The target is a DUF3630 family protein from Gammaproteobacteria.

Target sequence: MSWMPISKDALENEIASQCKDISDEELAYFNKIRVPLESVKIERWGNTESGFVVAKVGATIIFYEDIEEGFEITELNEQGAISDYGASQFTLQQVINQLRASTS

Starting minibinder sequence: RNYMYRLLSPGERFDARVKLIHRMRRKGVPITKVFARAALAEFDDPERRAYLRAVLDDAIANQ

Predicted starting complex, target first:
């Protein structure tokens, strides 16, 4: 049985589902910072794999870690890849609020 | 950055790696020798290394 990364469509459905669980204010903020899903390289656990950037504020991004099944906040490295991030499996609401608090 | 993996305590990092391996097994993500060497290299404590080696060996043997 082979591993397959999350598809763009599946991630869009996950984001839409989690948007139902947040306040109008949180949703307005997310809509301000979100981007069309952009493919990005993820350097993880000795491999280079692919994922999606979901939102951006300056150098800071939100992405979905599809193996751990959670959203994370990080910055892209000098090569434009994701390589240093958390292991907390955050919800969309959690990362939105973390980012909003740190940029206000 | 809040909650970065590299800022976790050694015990928290160990727990995160064990959980990751179990999740990888459940999802069918290949556990390679490169991954196993990198994961073991993160820990100096012999008891954690021995536990992690056993978890990795079992995962590799059954994939």
């Amino acid at each position: 049985m082979s591993w397959m990364p999350i598809s763009k469509d599946a991630l869009e459905n996950e984001i839409a589902s989690q948007c139902k669980d947040i306040s109008d204010e949180e949703l307005a903020y997310f809509n301000k910072i979100r981007v069309p899903l952009e493919s990005v390289k993820i350097e993880r656990w000795g491999n280079t794999e692919s994922g999606f950037v979901v939102a951006k504020v300056g150098a800071t991004i939100i992405f979905y870690e599809d193996i751990e099944e959670g959203f994370e906040i990080t910055e892209l490295n000098e090569q434009g890849a994701i390589s240093d991030y958390g292991a907390s499996q955050f919800t969309l609401q959690q990362v939105i609020n973390q980012l909003r608090a740190s940029t206000s | 950055r809040n909650y970065m993996y590299r800022l976790l305590s050694p015990g928290e990092r160990f727990d995160a790696r064990v959980k990751l391996i179990h999740r990888m097994r459940r999802k069918g993500v290949p556990i390679t020798k490169v991954f196993a060497r990198a994961a073991l290299a993160e820990f100096d404590d012999p008891e954690r290394r021995a536990y992690l080696r056993a978890v990795l060996d079992d995962a590799i043997a059954n994939q």

The structures and binding effects described here are all computed estimates, not measurements, and would need experimental confirmation.

The first variant carried a single mutation, Y to M at position 3, in the loop that opens the binder. It was predicted to be neutral for binding. In the template, Y3 packed against F90 of the target; M3 packed against the target's Y85 instead. Nearby, the binder's R23 gained a side-chain H-bond to the backbone of the target's I67 and contact with Q89, but no longer packed on I67. One nonpolar contact probably stood in for another. The template stayed as it was.

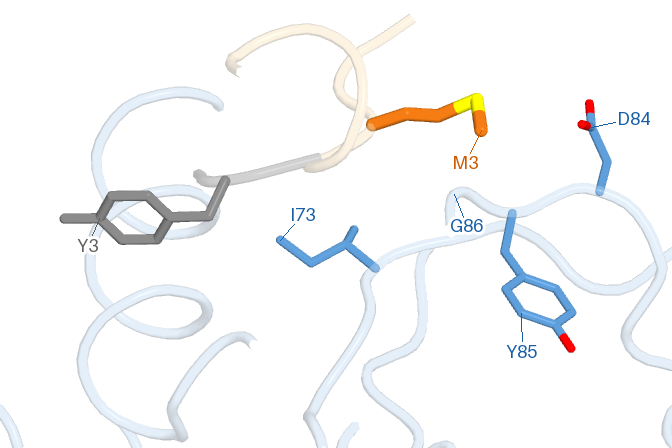
Y to M at position 3, with the old binder laid onto the new pose; the old side chain is gray, the new one orange, and the target's I73, D84, Y85 and G86 are blue. In every panel, a dashed line is a polar contact in that particular model; only those that persist from model to model count as bonds in the text.

Next came two mutations together: Y to L at position 5, in the same loop, and R to M at position 23, in the first helix. Predicted affinity was about the same as the template's. Y5 had made only slight contact with the target's Y85, G86 and A87, and L5 made no steady contact at all. R23 had packed on the target's I67 and E68; M23 packed on E68 and E69. With so little at stake at position 5, a small net effect is plausible. Neither mutation was kept.

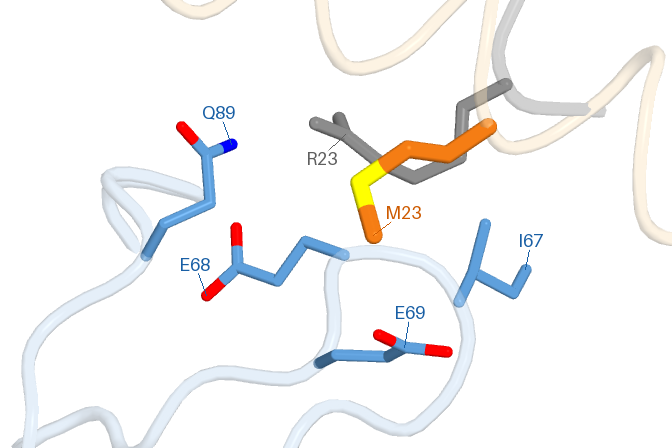
R to M at position 23, with the target's I67, E68, E69 and Q89.

Another variant paired K to Y at position 27, near the end of the first helix, with F to M at position 35, in the second helix. It was predicted to diminish binding. K27 had packed on the target's W3, I67 and E69 and formed a salt bridge with E69, while F35 had packed on the target's W45. The model gave no dependable arrangement for the variant, so its new contacts cannot be read. Tyrosine lacks lysine's positive charge, so losing the salt bridge may have contributed, but the two mutations were not separated. The template was unchanged.

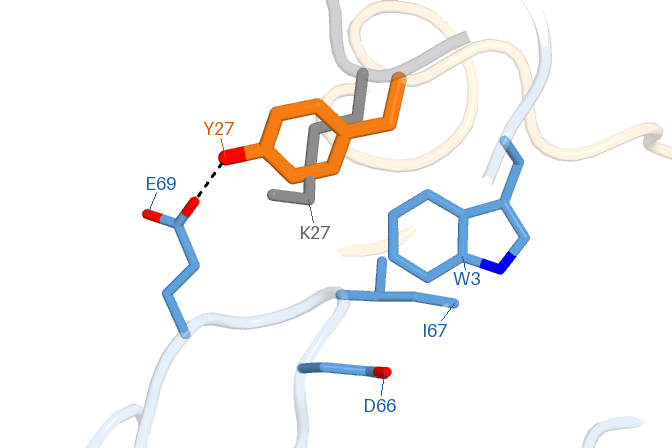
K to Y at position 27, with the target's W3, D66, I67 and E69.

A single mutation followed, A to K at position 16, early in the first helix. It was predicted to boost binding by a large margin, and it became part of the template. A16 had made only marginal contact with the target's A87. K16 packed on A87, Q89 and F90, and its backbone formed an H-bond to Q89. In the loop, the backbones of M4 and Y5 both gained H-bonds to the target's E72, and Y5 now packed on A87. The longer side chain probably helped by reaching target surface that alanine could not.

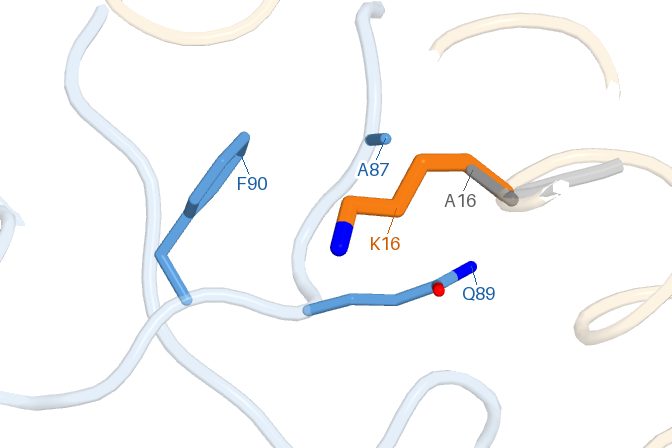
A to K at position 16, with the old binder laid onto the new pose and the target's A87, Q89 and F90.

On this new template, Y to E at position 5 was combined with K to R at position 16. The pair was predicted to weaken binding. R16 kept all of K16's contacts and added a side-chain H-bond to the backbone of the target's Q89. Y5, however, had packed on the target's G86 and A87 and held a backbone H-bond to E72; E5 kept only a slight touch on G86. M4 lost its backbone H-bond to E72 as well. Placing a negative charge near the target's acidic E72 may have been unfavorable, though the pairing leaves the cause open. Y5 and K16 were retained.

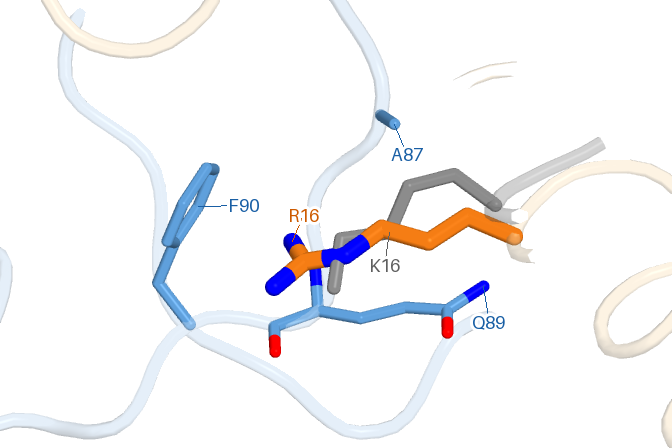
K to R at position 16, with the target's A87, Q89 and F90.

Y to M at position 3 then returned, this time alongside R to N at position 23. Predicted affinity was higher than the template's, and both mutations were carried forward. The contacts do not explain the gain. Y3 had packed on the target's I73, which M3 only grazed. R23 had packed on the target's E68, formed a salt bridge with E69 and made a side-chain H-bond to the backbone of E68; N23 kept just one H-bond, now to the backbone of I67. Which mutation mattered, or whether both did, remains unknown.

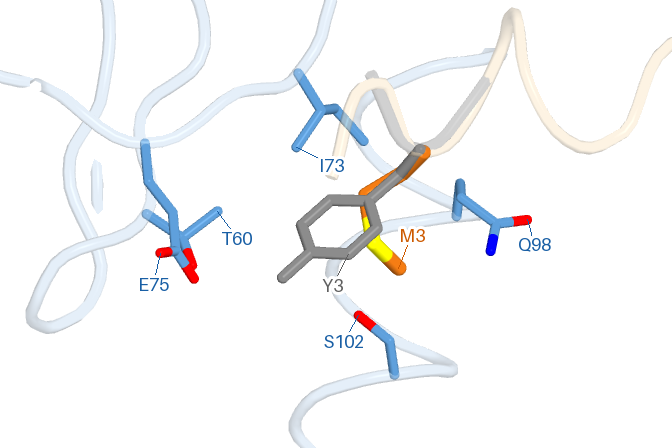
Y to M at position 3, with the target's T60, I73, E75, Q98 and S102.

The following variant changed N to R at position 2, in the opening loop, and V to N at position 34, at the start of the second helix. It was predicted to be strongly deleterious. N2 had touched the target's I73 only lightly, and R2 found no steady contact. V34 had packed on the target's W45, a contact N34 did not keep. The whole pose also shifted, and M4 lost its backbone H-bond to E72 and its packing on I73 and Q94. Putting a polar side chain where valine met an aromatic ring may have contributed. Neither mutation was adopted.

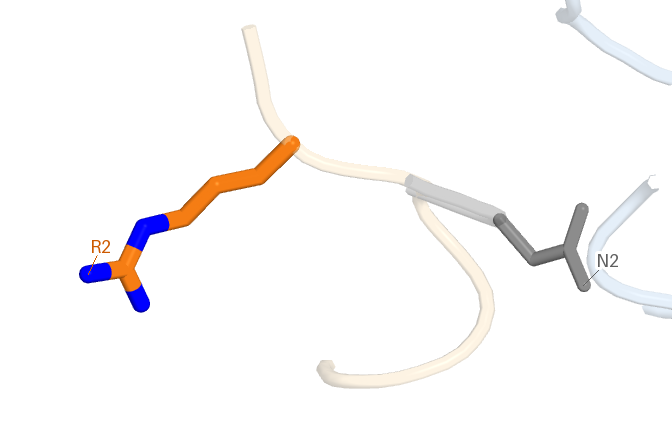
N to R at position 2, with the old binder laid onto the new pose; no target residue lies close enough to be drawn.

Valine was then placed at two positions, N to V at position 2 and R to V at position 17, the latter in the first helix. Predicted affinity was far lower. V2 actually gained packing on the target's I73 and Q98, and V17 packed on W45. But R17 had used its side chain to H-bond the backbone of the target's G86, which valine's nonpolar side chain cannot do. The pose shifted here too, and M4 lost its H-bond to E72 along with its packing on I73 and F90. The added nonpolar contacts evidently did not compensate, and the template stood.

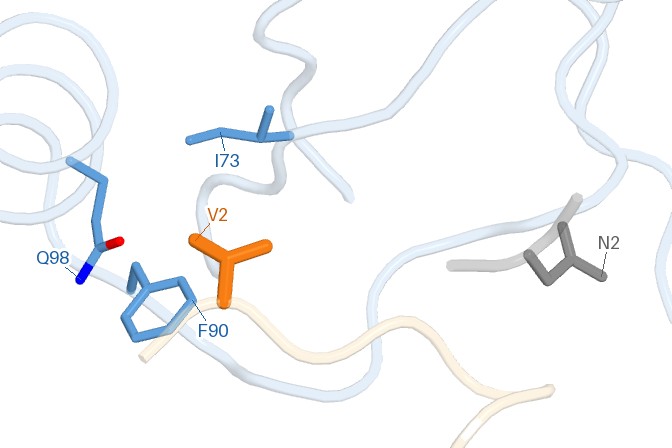
N to V at position 2, with the old binder laid onto the new pose and the target's I73, F90 and Q98.

Two conservative-looking mutations came next: L to I at position 7, in the loop, and R to K at position 26, in the first helix. Together they were predicted to weaken binding greatly. L7 had packed on the target's Q98, whereas I7 had no steady contact. R26 had formed a salt bridge with the target's E69, but K26 only skimmed that residue. Since lysine is also positively charged, charge alone was apparently not enough to keep the bridge. The pose shifted, and M4 again lost contacts, including its H-bond to E72. The template did not change.

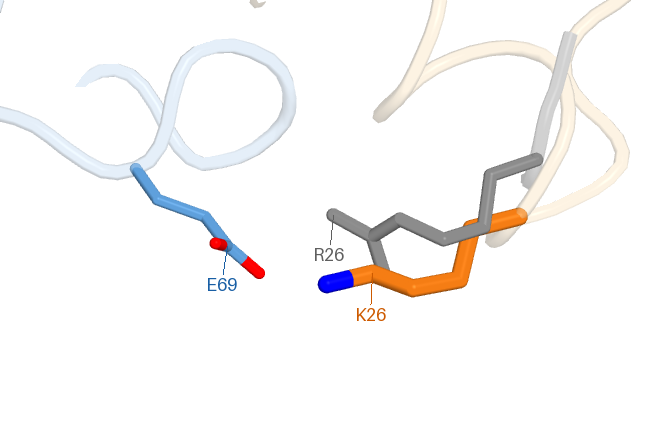
R to K at position 26, with the target's E69.

In the first helix, R to W at position 17 was tested with L to H at position 20. The pair was predicted to be strongly deleterious, even though contacts increased. W17 packed on the target's W45 and A87 but lost R17's H-bond to the backbone of G86. L20 had packed on W45 and E68; H20 packed on W45, I67, E68 and A87 and H-bonded to E68. The missing H-bond at position 17 is one candidate reason, and the more polar histidine may also have fit poorly among these contacts. R17 and L20 remained.

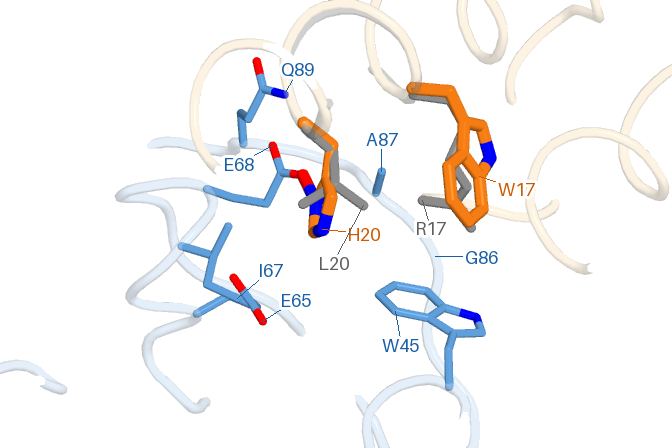
R to W at position 17 and L to H at position 20, with the target's W45, E65, I67, E68, G86, A87 and Q89.

M to L at position 4, in the loop, was paired with K to R at position 19, in the first helix. This variant was predicted to be neutral. M4 had packed on the target's E72, I73, F90, Q94, V95 and Q98; L4 gave up E72 and I73 but kept the other four, as well as the backbone H-bond to E72. R19 packed on the target's Q89 just as K19 had. Each mutation preserved the character of the side chain, nonpolar at 4 and positive at 19, which probably explains the small effect. The template kept M4 and K19.

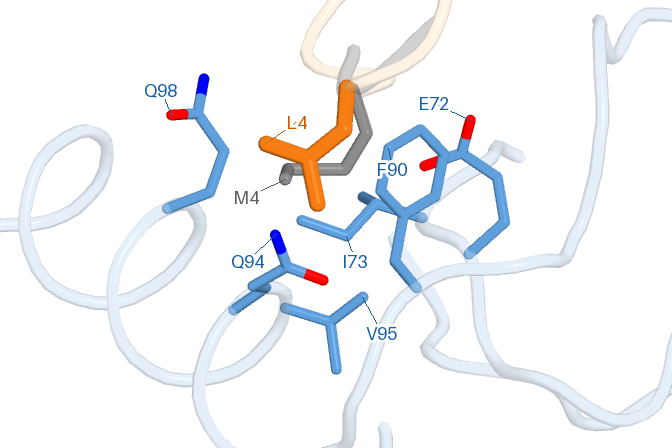
M to L at position 4, with the target's E72, I73, F90, Q94, V95 and Q98.

Another pair joined R to Q at position 17 with F to Y at position 35. It was predicted to diminish binding by a large margin. Q17 made no steady contact, so the H-bond to the backbone of the target's G86 disappeared. Y35 still packed on the target's W45, as F35 had, although neighboring V34 lost its own packing there. Glutamine is polar but shorter than arginine, and may not have reached the same partner. Neither mutation was carried forward.

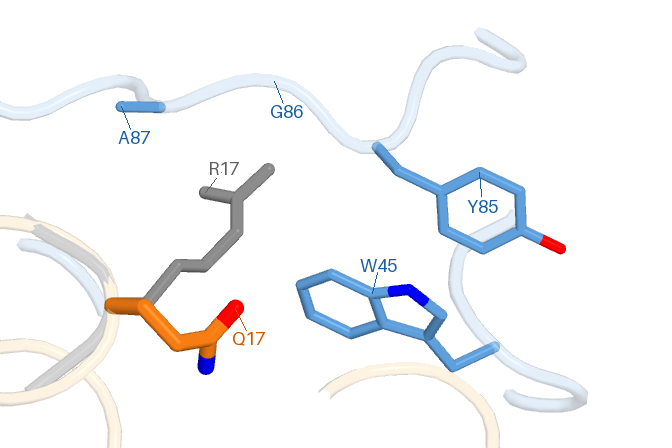
R to Q at position 17, with the target's W45, Y85, G86 and A87.

Two mutations in the second helix were then combined: F to N at position 35 and R to E at position 37. They were predicted to strengthen binding, and both joined the template. N35 still packed on the target's W45 and added a side-chain H-bond to that residue's backbone, something phenylalanine cannot offer. Elsewhere, R17 gained packing on the target's Y85, L20 on R44 and I21 on W45, while V34 lost its contact with W45. Position 37 made no steady contact before or after. The new H-bond is a likely contributor, but the share owed to E37 was not isolated.

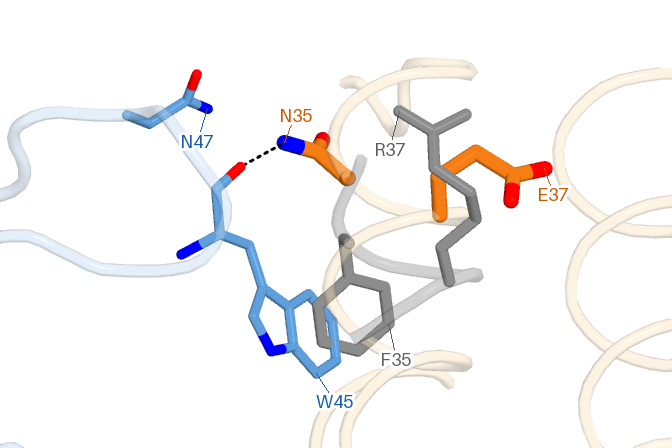
F to N at position 35 and R to E at position 37, with the target's W45 and N47.

With this template, R to K at position 17 was tried with I to L at position 21, also in the first helix. Predicted affinity fell sharply. K17 still packed on the target's W45 but lost Y85 and the H-bond to the backbone of G86. L21 kept I21's packing on W45. The pose shifted: M3 left the target's D84 and G86 for F90, Q94 and V95, and N2 lost an H-bond to S102. Lysine shares arginine's charge, so charge alone did not seem to satisfy this position. The template was left alone.

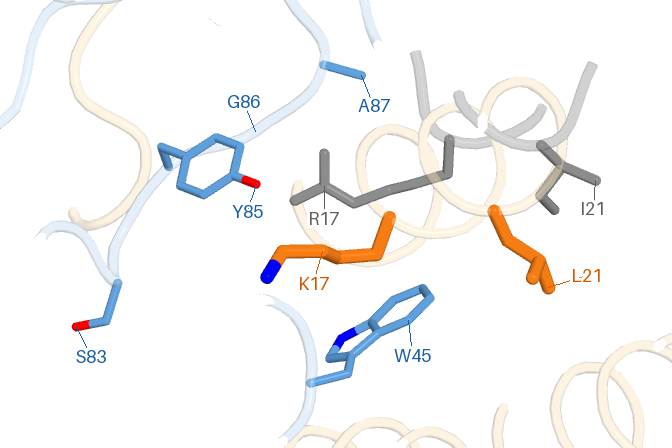
R to K at position 17 and I to L at position 21, with the target's W45, S83, Y85, G86 and A87.

Y to H at position 5 was next combined with K to Q at position 19. The result was predicted to be strongly deleterious. Y5 had packed on the target's G86 and A87 with a backbone H-bond to E72; H5 packed on I73 and T74 instead. Q19 gave up packing on the target's Q89 for H-bonds to E68 and to the backbone of A87. The pose shifted, and M4 also lost its backbone H-bond to E72. Losing the loop's anchoring to E72 probably outweighed the new H-bonds. Y5 and K19 stayed.

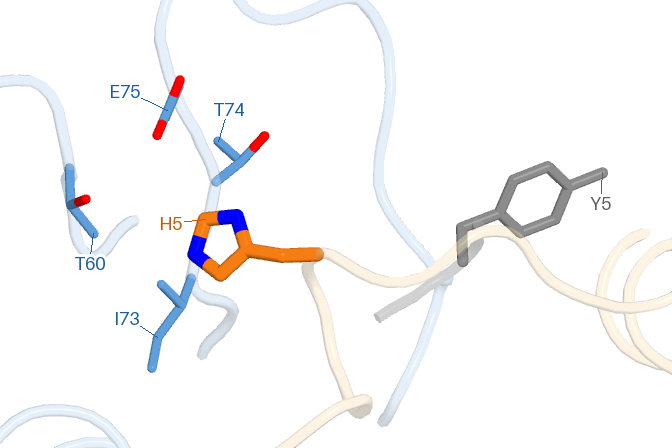
Y to H at position 5, with the old binder laid onto the new pose and the target's T60, I73, T74 and E75.

L to S at position 8, at the end of the loop's contact stretch, was paired with A to G at position 38, in the second helix. The variant was predicted to weaken binding greatly. L8 had packed on the target's F90 and A38 on W45. No trustworthy arrangement emerged for the variant, so its replacement contacts are unknown. Serine is smaller and more polar than leucine, and glycine has no side chain to pack, so lost nonpolar contact is a reasonable suspicion. The template was not altered.

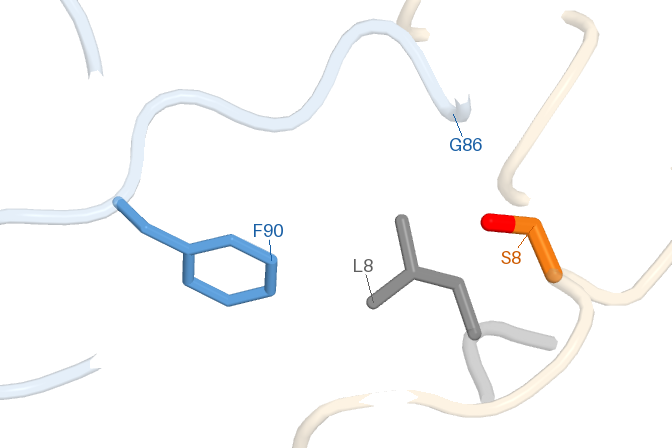
L to S at position 8, with the target's G86 and F90.

R to D at position 17 was examined together with N to M at position 35. Predicted affinity was again much lower. D17 packed on the target's W45 but lost Y85 and the H-bond to the backbone of G86. M35 packed on the target's W45 and N47 without N35's H-bond to the W45 backbone. In the loop, N2 exchanged its H-bond to S102 for ones to E72 and D84, and M3 lost D84 and G86. Two side-chain H-bonds to the target's backbone vanished at once, which may account for much of the drop. Neither mutation was kept.

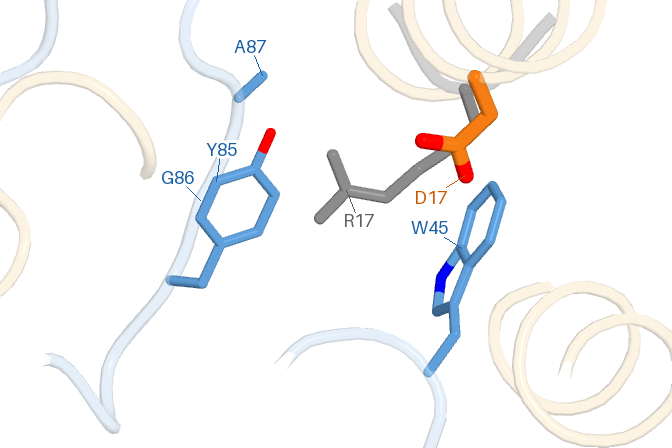
R to D at position 17, with the target's W45, Y85, G86 and A87.

The best design overall was therefore the template carrying K16, M3, N23, N35 and E37, with predicted affinity far higher than that of the starting minibinder.

Best design sequence: RNMMYRLLSPGERFDKRVKLIHNMRRKGVPITKVNAEAALAEFDDPERRAYLRAVLDDAIANQ

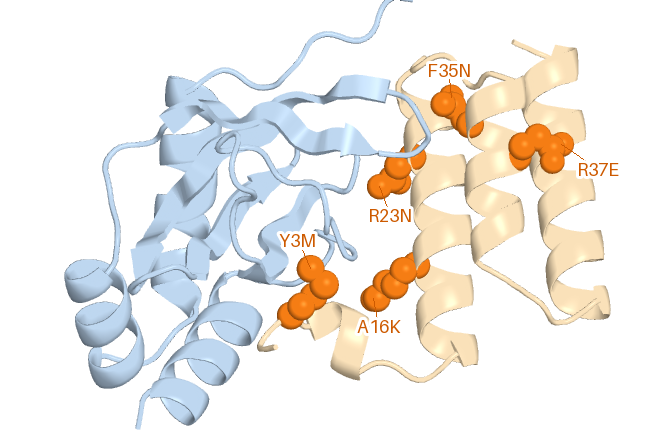
The whole complex, with the target in pale blue, the binder in pale orange, and the side chains that differ from the start shown as orange spheres.

The predictions favor a binder that meets this target with an opening loop and two helices. In the loop, positions 4, 7 and 8 call for nonpolar side chains against the target's F90, Q94 and Q98; M and L were about equally acceptable at 4. Position 5 is best left as Y once its backbone pairs with E72, since E and H there accompanied losses.

In the first helix, K at position 16 has the clearest support, because it was tested alone. R at position 17 looks hard to replace: V, W, Q, K and D all lost its H-bond to the G86 backbone, and all came with much lower predicted affinity, though always beside a second mutation. Position 19 accepted K or R. Positively charged R26 and K27 suit the target's acidic E69, while N at 23 was favored even without a salt bridge. In the second helix, N at position 35 suits W45, where it can both pack and H-bond to the backbone.

The main things to avoid are disturbing R17, weakening the loop's hold on E72, and assuming that more contacts mean better binding. Several variants gained contacts and were still predicted to be worse.